# Mutating a minibinder against a GatB/YqeY domain protein

The starting design is a helical minibinder of 94 residues that rests mainly on its fourth helix against a GatB/YqeY domain-containing protein from Hyphomicrobiales. All structures and binding effects here come from computer prediction, not from experiment.

Target: MDGGTRMKTRLRADLCAAMKRGGRREAALVRSLIAALDNAEAVPARPEQASLVRHDFGSRSADVERRRLSDQQVRDVLASEIEQRERAAAELDRLGEREQAALLRADALSATRYLAG

Starting design: GDEILAEFKRAIRKAKKALKDNKALLKAAEAFEKKPIKDDEELFESAKAFLKIIKKVLKEAKEEGDEEAIEAAFDIIAYLEYIIIKLLARRAER

Folding the sequences together gives this model.
């Protein structure tokens, strides 16, 4: 089992738990981390073949061309997500949206728990 | 290509597939797919506009008790918010 699959299994369990307790902000964060890992895995095989594959898209065909992520690559994806939220929060502060900035910083802090393994 | 624009196009496709029974959504999604998006400001505004549409779909799904549509709408909302975060982060790099 590769690092990406292992982390998404953990994230899906946390998503389920968050939904059960009505934690919509935590659920939204977890969904976004799953999406980030999915995006990191989505790599076309070749430009010409990627065009043909996208024309005939099926979920099984997409899995054949996916990139497997090592544990370090998973940590890099998650660290990037944390950094992006910190930068977005700074931009929201500049725009005077201090409450929304604080929420993004809390999200970034919460996400750091996934870096510890 | 622009990775964030590609992710927005993916969000539209996910919405069309997951919410295919909502004709108003399909029509709106097709309009967003055809729209030439020239810069980050247009992408940001388009993502916010599509997010507003999905939030309306969520409200309708809740009123109808359509649990599958509710879950799909939450997934798409999260993905659009993720795109908006990336755009804010890119703007902050200047």
């Amino acid at each position: 089992m590769d690092g990406g699959t292992r982390m998404k299994t953990r994230l899906r369990a946390d998503l389920c738990a968050a939904m059960k307790r009505g934690g919509r902000r935590e659920a939204a964060l977890v969904r976004s981390l799953i999406a980030a890992l999915d995006n990191a895995e989505a790599v076309p095989a070749r430009p010409e073949q990627a065009s043909l594959v996208r024309h005939d898209f099926g979920s099984r065909s997409a899995d054949v061309e996916r990139r497997r992520l090592s544990d370090q690559q998973v940590r890099d994806v998650l660290a990037s997500e944390i950094e992006q939220r910190e930068r977005a929060a700074a931009e929201l502060d500049r725009l005077g949206e201090r409450e929304q900035a604080a929420l993004l910083r809390a999200d970034a802090l919460s996400a750091t728990r996934y870096l510890a393994g | 290509g622009d990775e964030i624009l590609a992710e927005f196009k993916r969000a539209i496709r996910k919405a069309k597939k997951a919410l295919k029974d909502n004709k108003a959504l399909l029509k709106a999604a097709e309009a967003f797919e055809k729209k030439p998006i020239k810069d980050d400001e247009e992408l940001f505004e388009s993502a916010k506009a599509f997010l507003k549409i999905i939030k309306k779909v969520l409200k309708e799904a809740k009123e109808e008790g359509d649990e599958e549509a509710i879950e799909a709408a939450f997934d798409i909302i999260a993905y659009l918010e993720y795109i908006i975060i990336k755009l804010l982060a890119r703007r902050a790099e200047r």

Early in helix 4, binder Glu71 and Asp75 form salt bridges with target Arg31. Midway, binder Tyr82 lies against target Ser32, Ala36 and Glu81. Further along, binder Ile85 meets target Arg85 and Leu104, and binder Leu88 meets target Ala88 and Leu92. From helix 1, binder Glu7 hydrogen-bonds to target Asn39.

Each trial mutates the working design, the best so far, and is compared with it. Residues belong to the binder unless marked as the target's.

## Trial 1: R10Y, I85H, L88R, R91H

What happens when Ile85 and Leu88 turn polar while Arg10 and Arg91 become aromatic?

Result: Predicted binding is far weaker, and no reliable pose emerges. Losing nonpolar packing against target Leu104, Ala88 and Leu92 is a plausible cause, though Arg91's salt bridge to target Glu91 is also at stake.

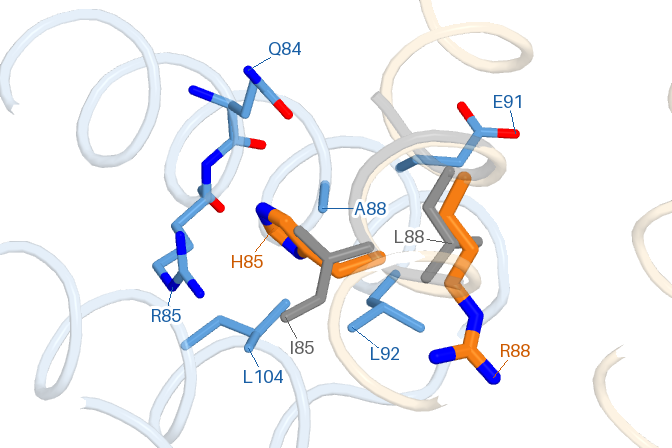
I85H and L88R overlaid on the earlier pose near target Ala88, Leu92 and Leu104, with old side chains gray, new ones orange and target residues blue. Only one of the repeated predictions is pictured each time, with dashes for its possible hydrogen bonds; the text counts only contacts that most of the models share.

## Trial 2: K9R, I54V, A69E

Do mutations outside the interface, in helices 1, 3 and 4, matter?

Result: This set is predicted to be neutral. None of these positions steadily touches the target before or after. Elsewhere, Glu71 loses its salt bridge to target Arg31 without evident cost.

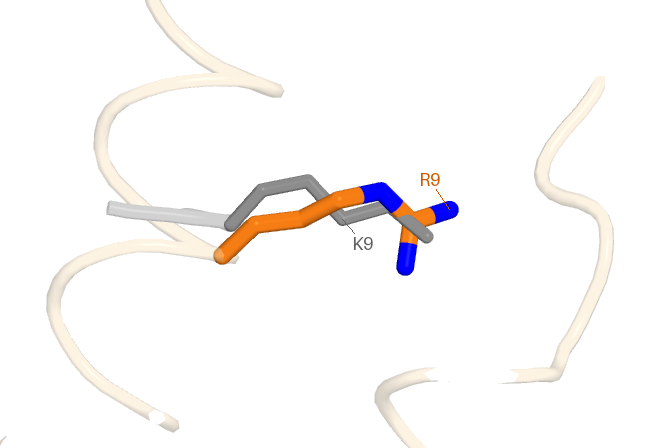
K9R, with no target residue near enough to draw.

## Trial 3: E71Y, I85V, A89L

How does helix 4 fare with one acid fewer, a shorter residue 85 and a larger residue 89?

Result: The modelled interface deteriorates sharply, leaving the binder's placement uncertain. The original residues meet target Arg31, Arg85, Leu104 and Gln84, so the damage could arise at either end of the helix.

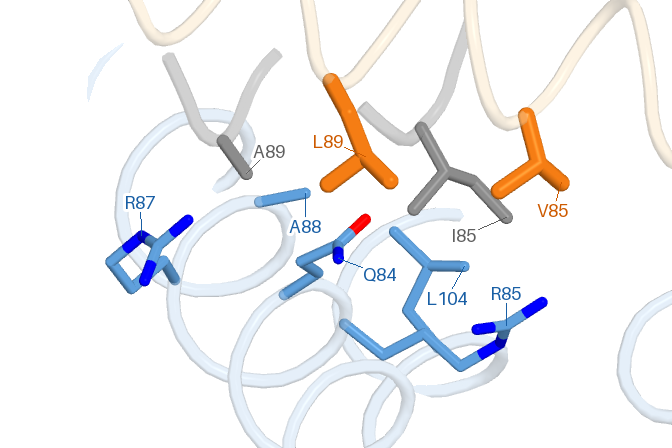
I85V and A89L beside target Gln84, Arg85 and Leu104.

## Trial 4: K62I, A78K, I85L, R91I

What if Lys62 and Arg91 become isoleucine, Ala78 lysine and Ile85 leucine?

Result: The combination is computed to be highly unfavorable, with no dependable pose. Removing Lys62 should ease repulsion from target Arg24, but Lys78 puts bulk and positive charge where alanine fits against target Ala28 and Arg31. No single cause is isolated.

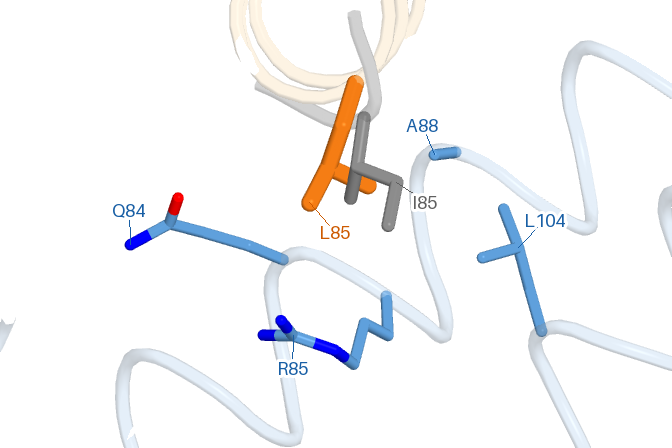
I85L near target Arg85 and Leu104.

## Trial 5: A89Y

What does a tyrosine do in place of Ala89, late in helix 4?

Result: It is predicted to be beneficial, and A89Y joins the working design. Alanine touches only target Gln84, whereas the ring also reaches target Arg87.

The pose shifts too, which may contribute. Phe44 meets target Leu95, Tyr79 meets target Phe57, and binder Glu81 pairs with target Arg25. Meanwhile Glu7 releases target Asn39, and Glu71 and Ala78 lose their contacts with target Arg31.

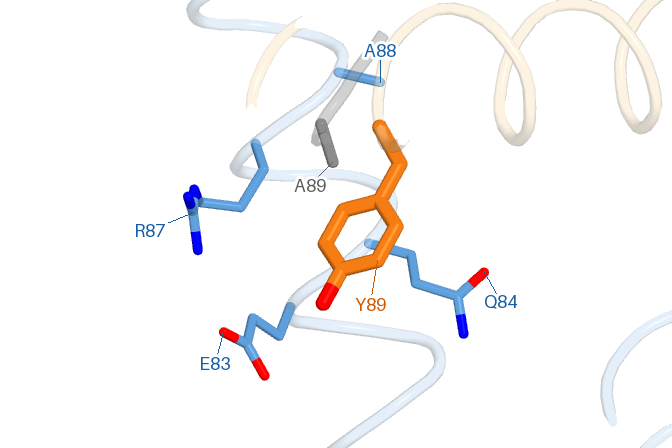
A89Y beside target Gln84 and Arg87.

## Trial 6: E7Y, K17R, A18L

How does helix 1 respond to a new tyrosine, arginine and leucine?

Result: The variant greatly underperforms in silico. Neither the old nor the new residues hold a steady contact with the target, so the contacts do not explain the loss.

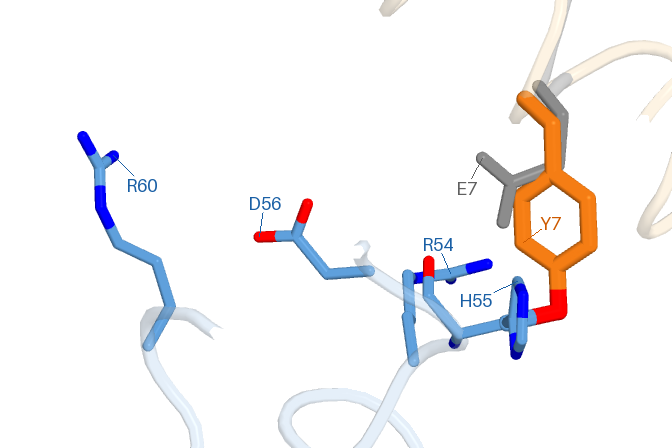
E7Y with target Arg54, His55, Asp56 and Arg60.

## Trial 7: E7H, K14H, F44M, Y79R

What follows from placing histidines in helix 1 and replacing the aromatic Phe44 and Tyr79?

Result: The set is predicted to be strongly deleterious. Met44 and Arg79 do not keep their predecessors' packing against target Leu95 and Phe57, and as the pose shifts, Tyr82 also leaves that phenylalanine. The working pose probably relies on these hydrophobic contacts.

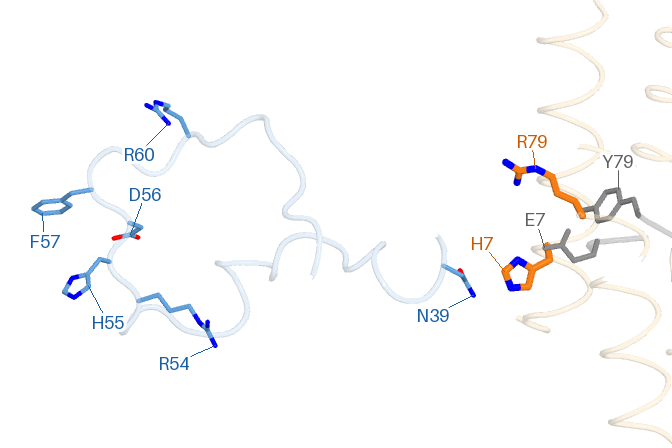
E7H and Y79R with target Asn39, Asp56 and Phe57.

## Trial 8: E7Y, Y82I, L88W, A92K

What if Tyr82 becomes isoleucine while positions 7, 88 and 92 grow?

Result: Predicted binding is much weaker, and the binder cannot be placed with confidence. Tryptophan may crowd Leu88's spot against target Ala88, Glu91 and Leu92. Removing Tyr82 from target Ser32 and Phe57 could also matter.

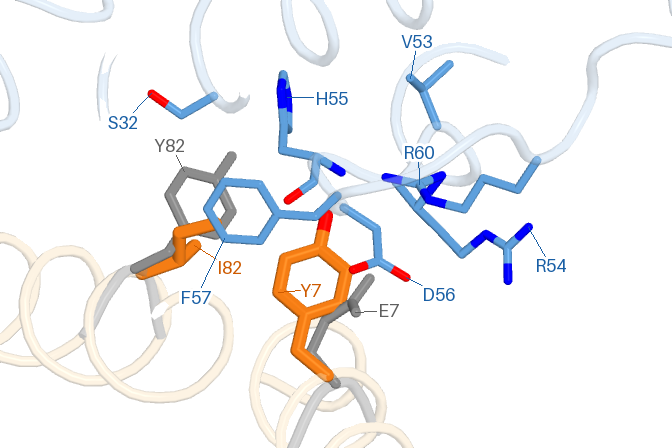
Y82I and E7Y overlaid on the earlier pose, with target Ser32, Asp56 and Phe57.

## Trial 9: E7Y, A18L, F74L, Y82N

What happens when helix 1 gains tyrosine and leucine while two rings in helix 4 give way to smaller side chains?

Result: The modelled interface improves greatly, and all four mutations are carried forward. Tyr82 lay against target Ser32 and Phe57, whereas Asn82 hydrogen-bonds to target Arg85 and the backbone of target Ser32. An amide both donates and accepts hydrogen bonds, which may suit this polar spot.

Leu74 rests on target Arg31, where phenylalanine met target Arg24. Tyr7 gains packing with target Asn39 and a hydrogen bond to target Ala35's backbone. In the shifted pose, Arg10 engages target Asn39 and Ala42, and Glu71 regains target Arg31, while trial 5's contacts with target Leu95, Phe57 and Arg25 disappear. E7Y and A18L also appeared in trial 6, which hints that helix 4 makes the difference without proving it.

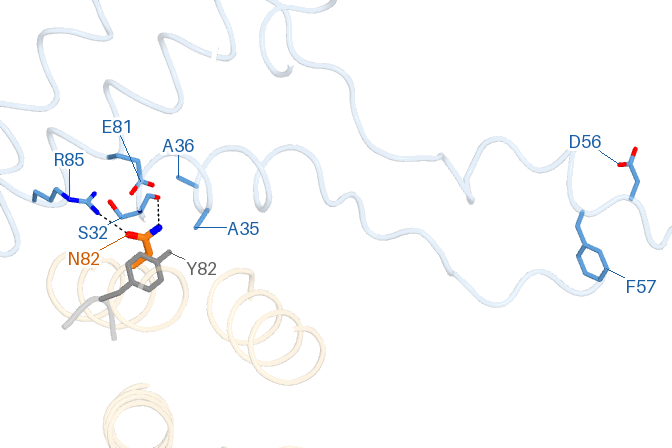
Y82N among target Ser32, Ala36 and Arg85.

## Trial 10: K86M

Does the charge on Lys86, in helix 4, matter?

Result: Predicted binding is essentially unchanged, and lysine stays. Methionine gives up a salt bridge to target Glu81 and a hydrogen bond to target Gln84, which it only grazes. Such polar contacts may add little because water competes for them.

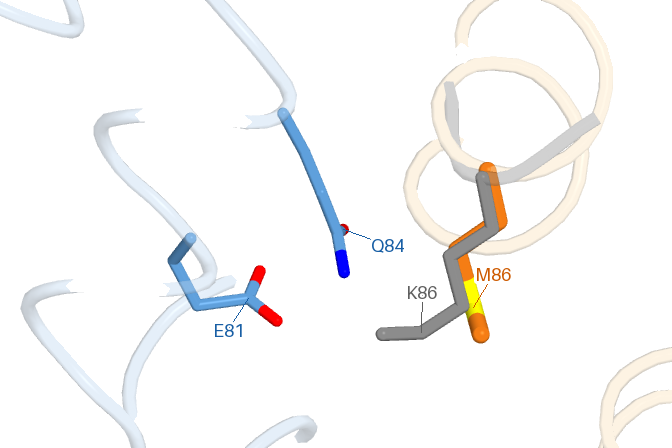
K86M beside target Glu81 and Gln84.

## Trial 11: K17R, Y89A, E93S

What if position 89 returns to alanine, with serine at 93 and arginine at 17?

Result: This variant outperforms the working design in silico and replaces it. Tyr89 covered target Glu83, Gln84 and Arg87, while alanine keeps only the glutamine. However, Ser93 hydrogen-bonds to target Arg87, where Glu93 had no steady contact, and Ala92 moves onto that arginine from target Glu91. In this pose, smaller residues may let the helix end settle. Position 17 remains out of contact.

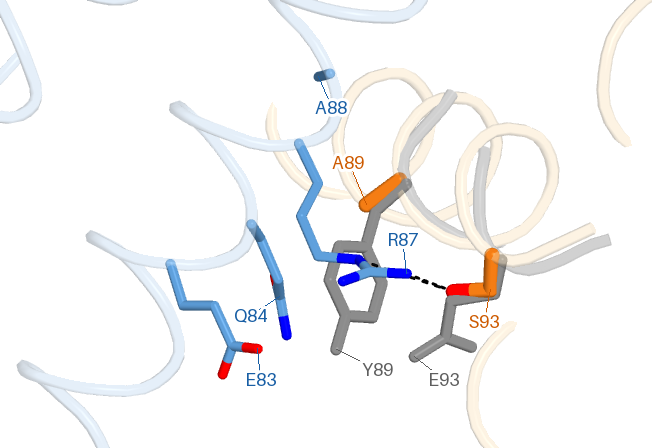
Y89A and E93S near target Gln84 and Arg87.

## Trial 12: R10E

What does reversing the charge at position 10, in helix 1, do?

Result: The reversal is computed to be unfavorable. Arg10 hydrogen-bonds to target Asn39 and leans on target Ala42, and glutamate does neither. Glu3 also ends up near the like-charged target Glu81. Arginine's reach and hydrogen-bond donors probably help hold helix 1 in place.

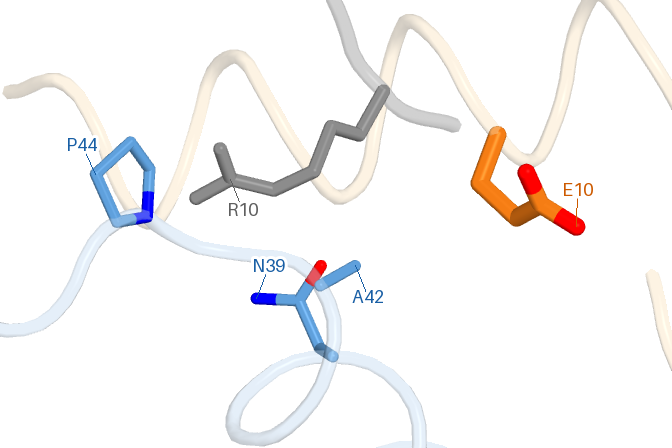
R10E with target Asn39, Ala42 and Pro44.

## Trial 13: E71Q, L74F, A89M

How does helix 4 fare with an amide at 71, phenylalanine back at 74 and methionine at 89?

Result: The modelled interface deteriorates severely. Positions 71 and 74 switch from target Arg31 to target Arg24, and Met89 extends to target Arg87. The shifted binder gains contacts through helix 3, but Asp75 loses target Arg31, and Tyr7 and Arg10 lose their contacts with target Asn39, apparently a poor exchange.

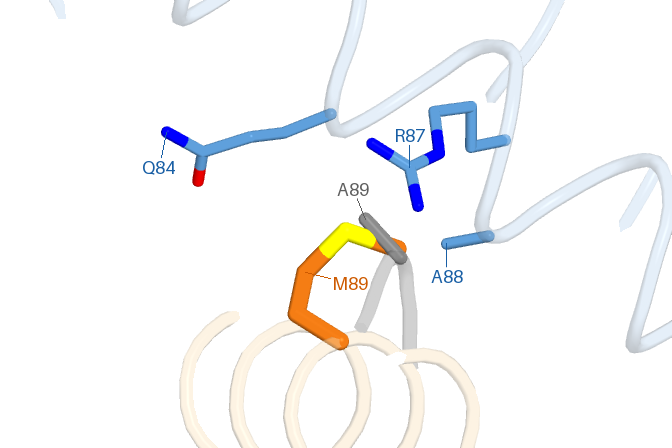
A89M beside target Gln84, Arg87 and Ala88.

## Trial 14: E71Q

What does the glutamine at 71 do alone?

Result: It is predicted to be neutral and is not kept. A hydrogen bond to target Arg31 replaces the salt bridge and seems to suffice. Trial 13's loss therefore probably involves L74F, A89M or the combination.

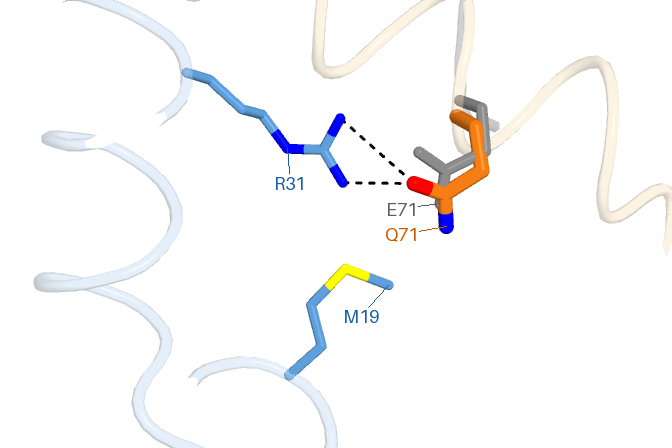
E71Q near target Met19 and Arg31.

## Trial 15: N82I, K86H, R91Q

What if Asn82 turns hydrophobic while Lys86 becomes histidine and Arg91 glutamine?

Result: Predicted binding is weaker. Ile82 touches target Ser32, Ala35 and Ala36 but cannot make asparagine's side-chain hydrogen bonds. His86 still meets target Glu81 and Gln84, and Gln91 still meets target Glu91, making position 82 the likeliest cause.

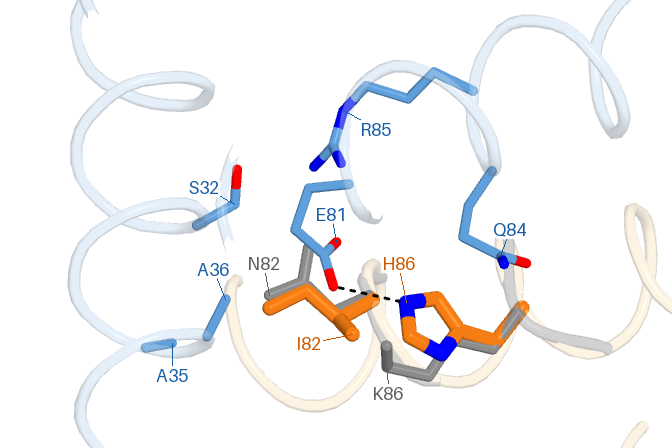
N82I and K86H among target Ser32, Glu81, Gln84 and Arg85.

## Trial 16: L5A, N82Y, R91H, A92T

How does restoring Tyr82 play out alongside Ala5, His91 and Thr92?

Result: The variant underperforms by a wide margin in silico. Tyrosine reaches target Ala36, Asn39 and Glu81 but lacks asparagine's bonds to target Ser32 and Arg85. Thr92 and Ser93 lose their hold on target Arg87, so both regions may contribute.

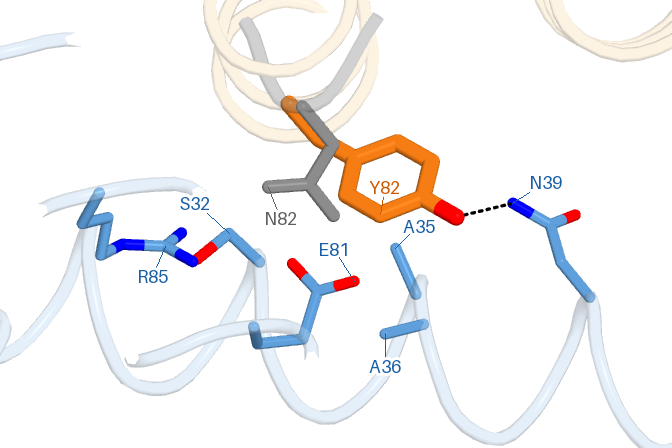
N82Y with target Ser32, Asn39, Glu81 and Arg85.

## Trial 17: A78K, K86R, L88V

What comes of lysine at 78, arginine at 86 and a shorter valine at 88?

Result: Together they are predicted to be highly deleterious, and the binder adopts a different pose. Lys78 abandons alanine's contact with target Arg31, pairing with target Asp107 but approaching the positive target Arg25. Val88 misses target Leu92. Arg86 pairs with target Asp56 and Glu81, yet lies near target Arg85. The new salt bridges apparently cannot offset the repulsion and lost packing.

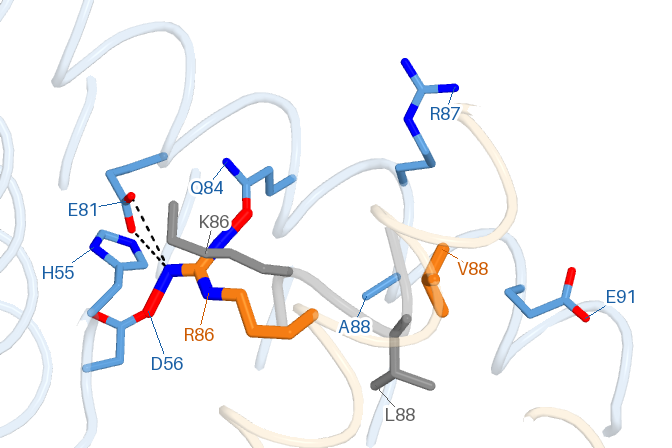
L88V and K86R near target Asp56, Glu81, Ala88 and Glu91.

## Trial 18: Y7D

Does position 7, in helix 1, need its ring?

Result: The modelled interface is about as good with aspartate, and Tyr7 stays. Both residues rest against target Asn39. Tyr79 gains contacts with target Asp38 and Asn39 while Lys86 loses its polar bonds, so the ring appears dispensable here.

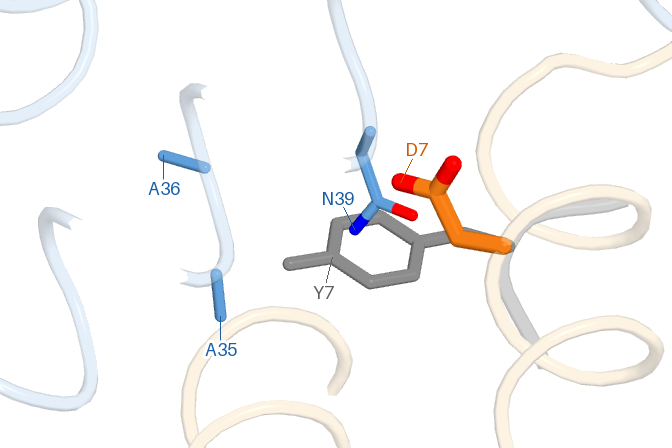
Y7D beside target Ala35, Ala36 and Asn39.

## Trial 19: R10H, I85L, K86P, A89Q

What if helix 4 receives leucine, proline and glutamine while Arg10 becomes histidine?

Result: The set is computed to be very unfavorable and yields no trustworthy pose. Methionine was tolerated at 86, so proline's tendency to break helices is a likelier cause than the lost charge. Disturbing Arg10 at target Asn39 or Ile85 at target Leu104 may add to it.

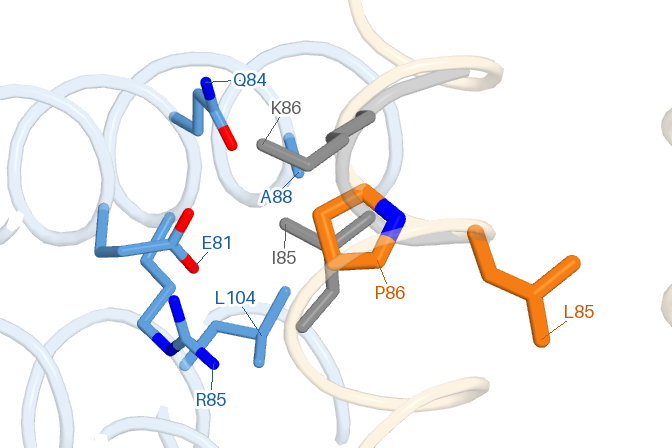
I85L and K86P overlaid on the earlier pose near target Glu81, Gln84 and Leu104.

## The final design and what the target wants

The best design is that of trial 11, with far stronger predicted binding than the start and a confidently modelled interface. It carries E7Y, K17R, A18L, F74L, Y82N and E93S.

Final design: GDEILAYFKRAIRKAKRLLKDNKALLKAAEAFEKKPIKDDEELFESAKAFLKIIKKVLKEAKEEGDEEAIEAALDIIAYLENIIIKLLARRASR

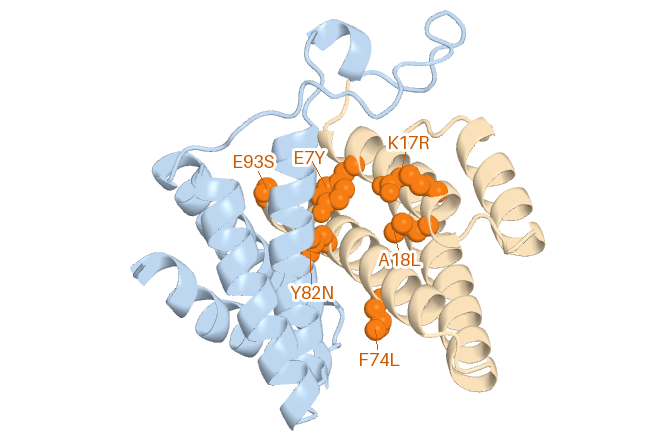
The final complex, with the target pale blue, the binder pale orange and side chains that differ from the start as orange spheres.

The predictions favor a continuous helix running from target Arg31 to target Arg87. At one end, Asp75 and an acid or amide at 71 engage target Arg31, with Leu74 and a small Ala78 packed alongside. In the middle, they favor a compact hydrogen-bonding Asn82 linking target Ser32 and Arg85. Beyond it, aliphatic Ile85 and Leu88 cover target Leu104, Ala88 and Leu92, and small Ala89, Ala92 and Ser93 fit against target Gln84 and Arg87. Tyr89 helped in an earlier pose, so size there seems to depend on context. From helix 1, Arg10 holds target Asn39, while positions 7 and 86 tolerate some change.

The predictions argue against an acid at 10, lysine at 78, isoleucine or tyrosine at 82, proline within helix 4, and replacing Ile85 or Leu88. Only the first of these was tested alone, so the rest are inferences from combined mutations.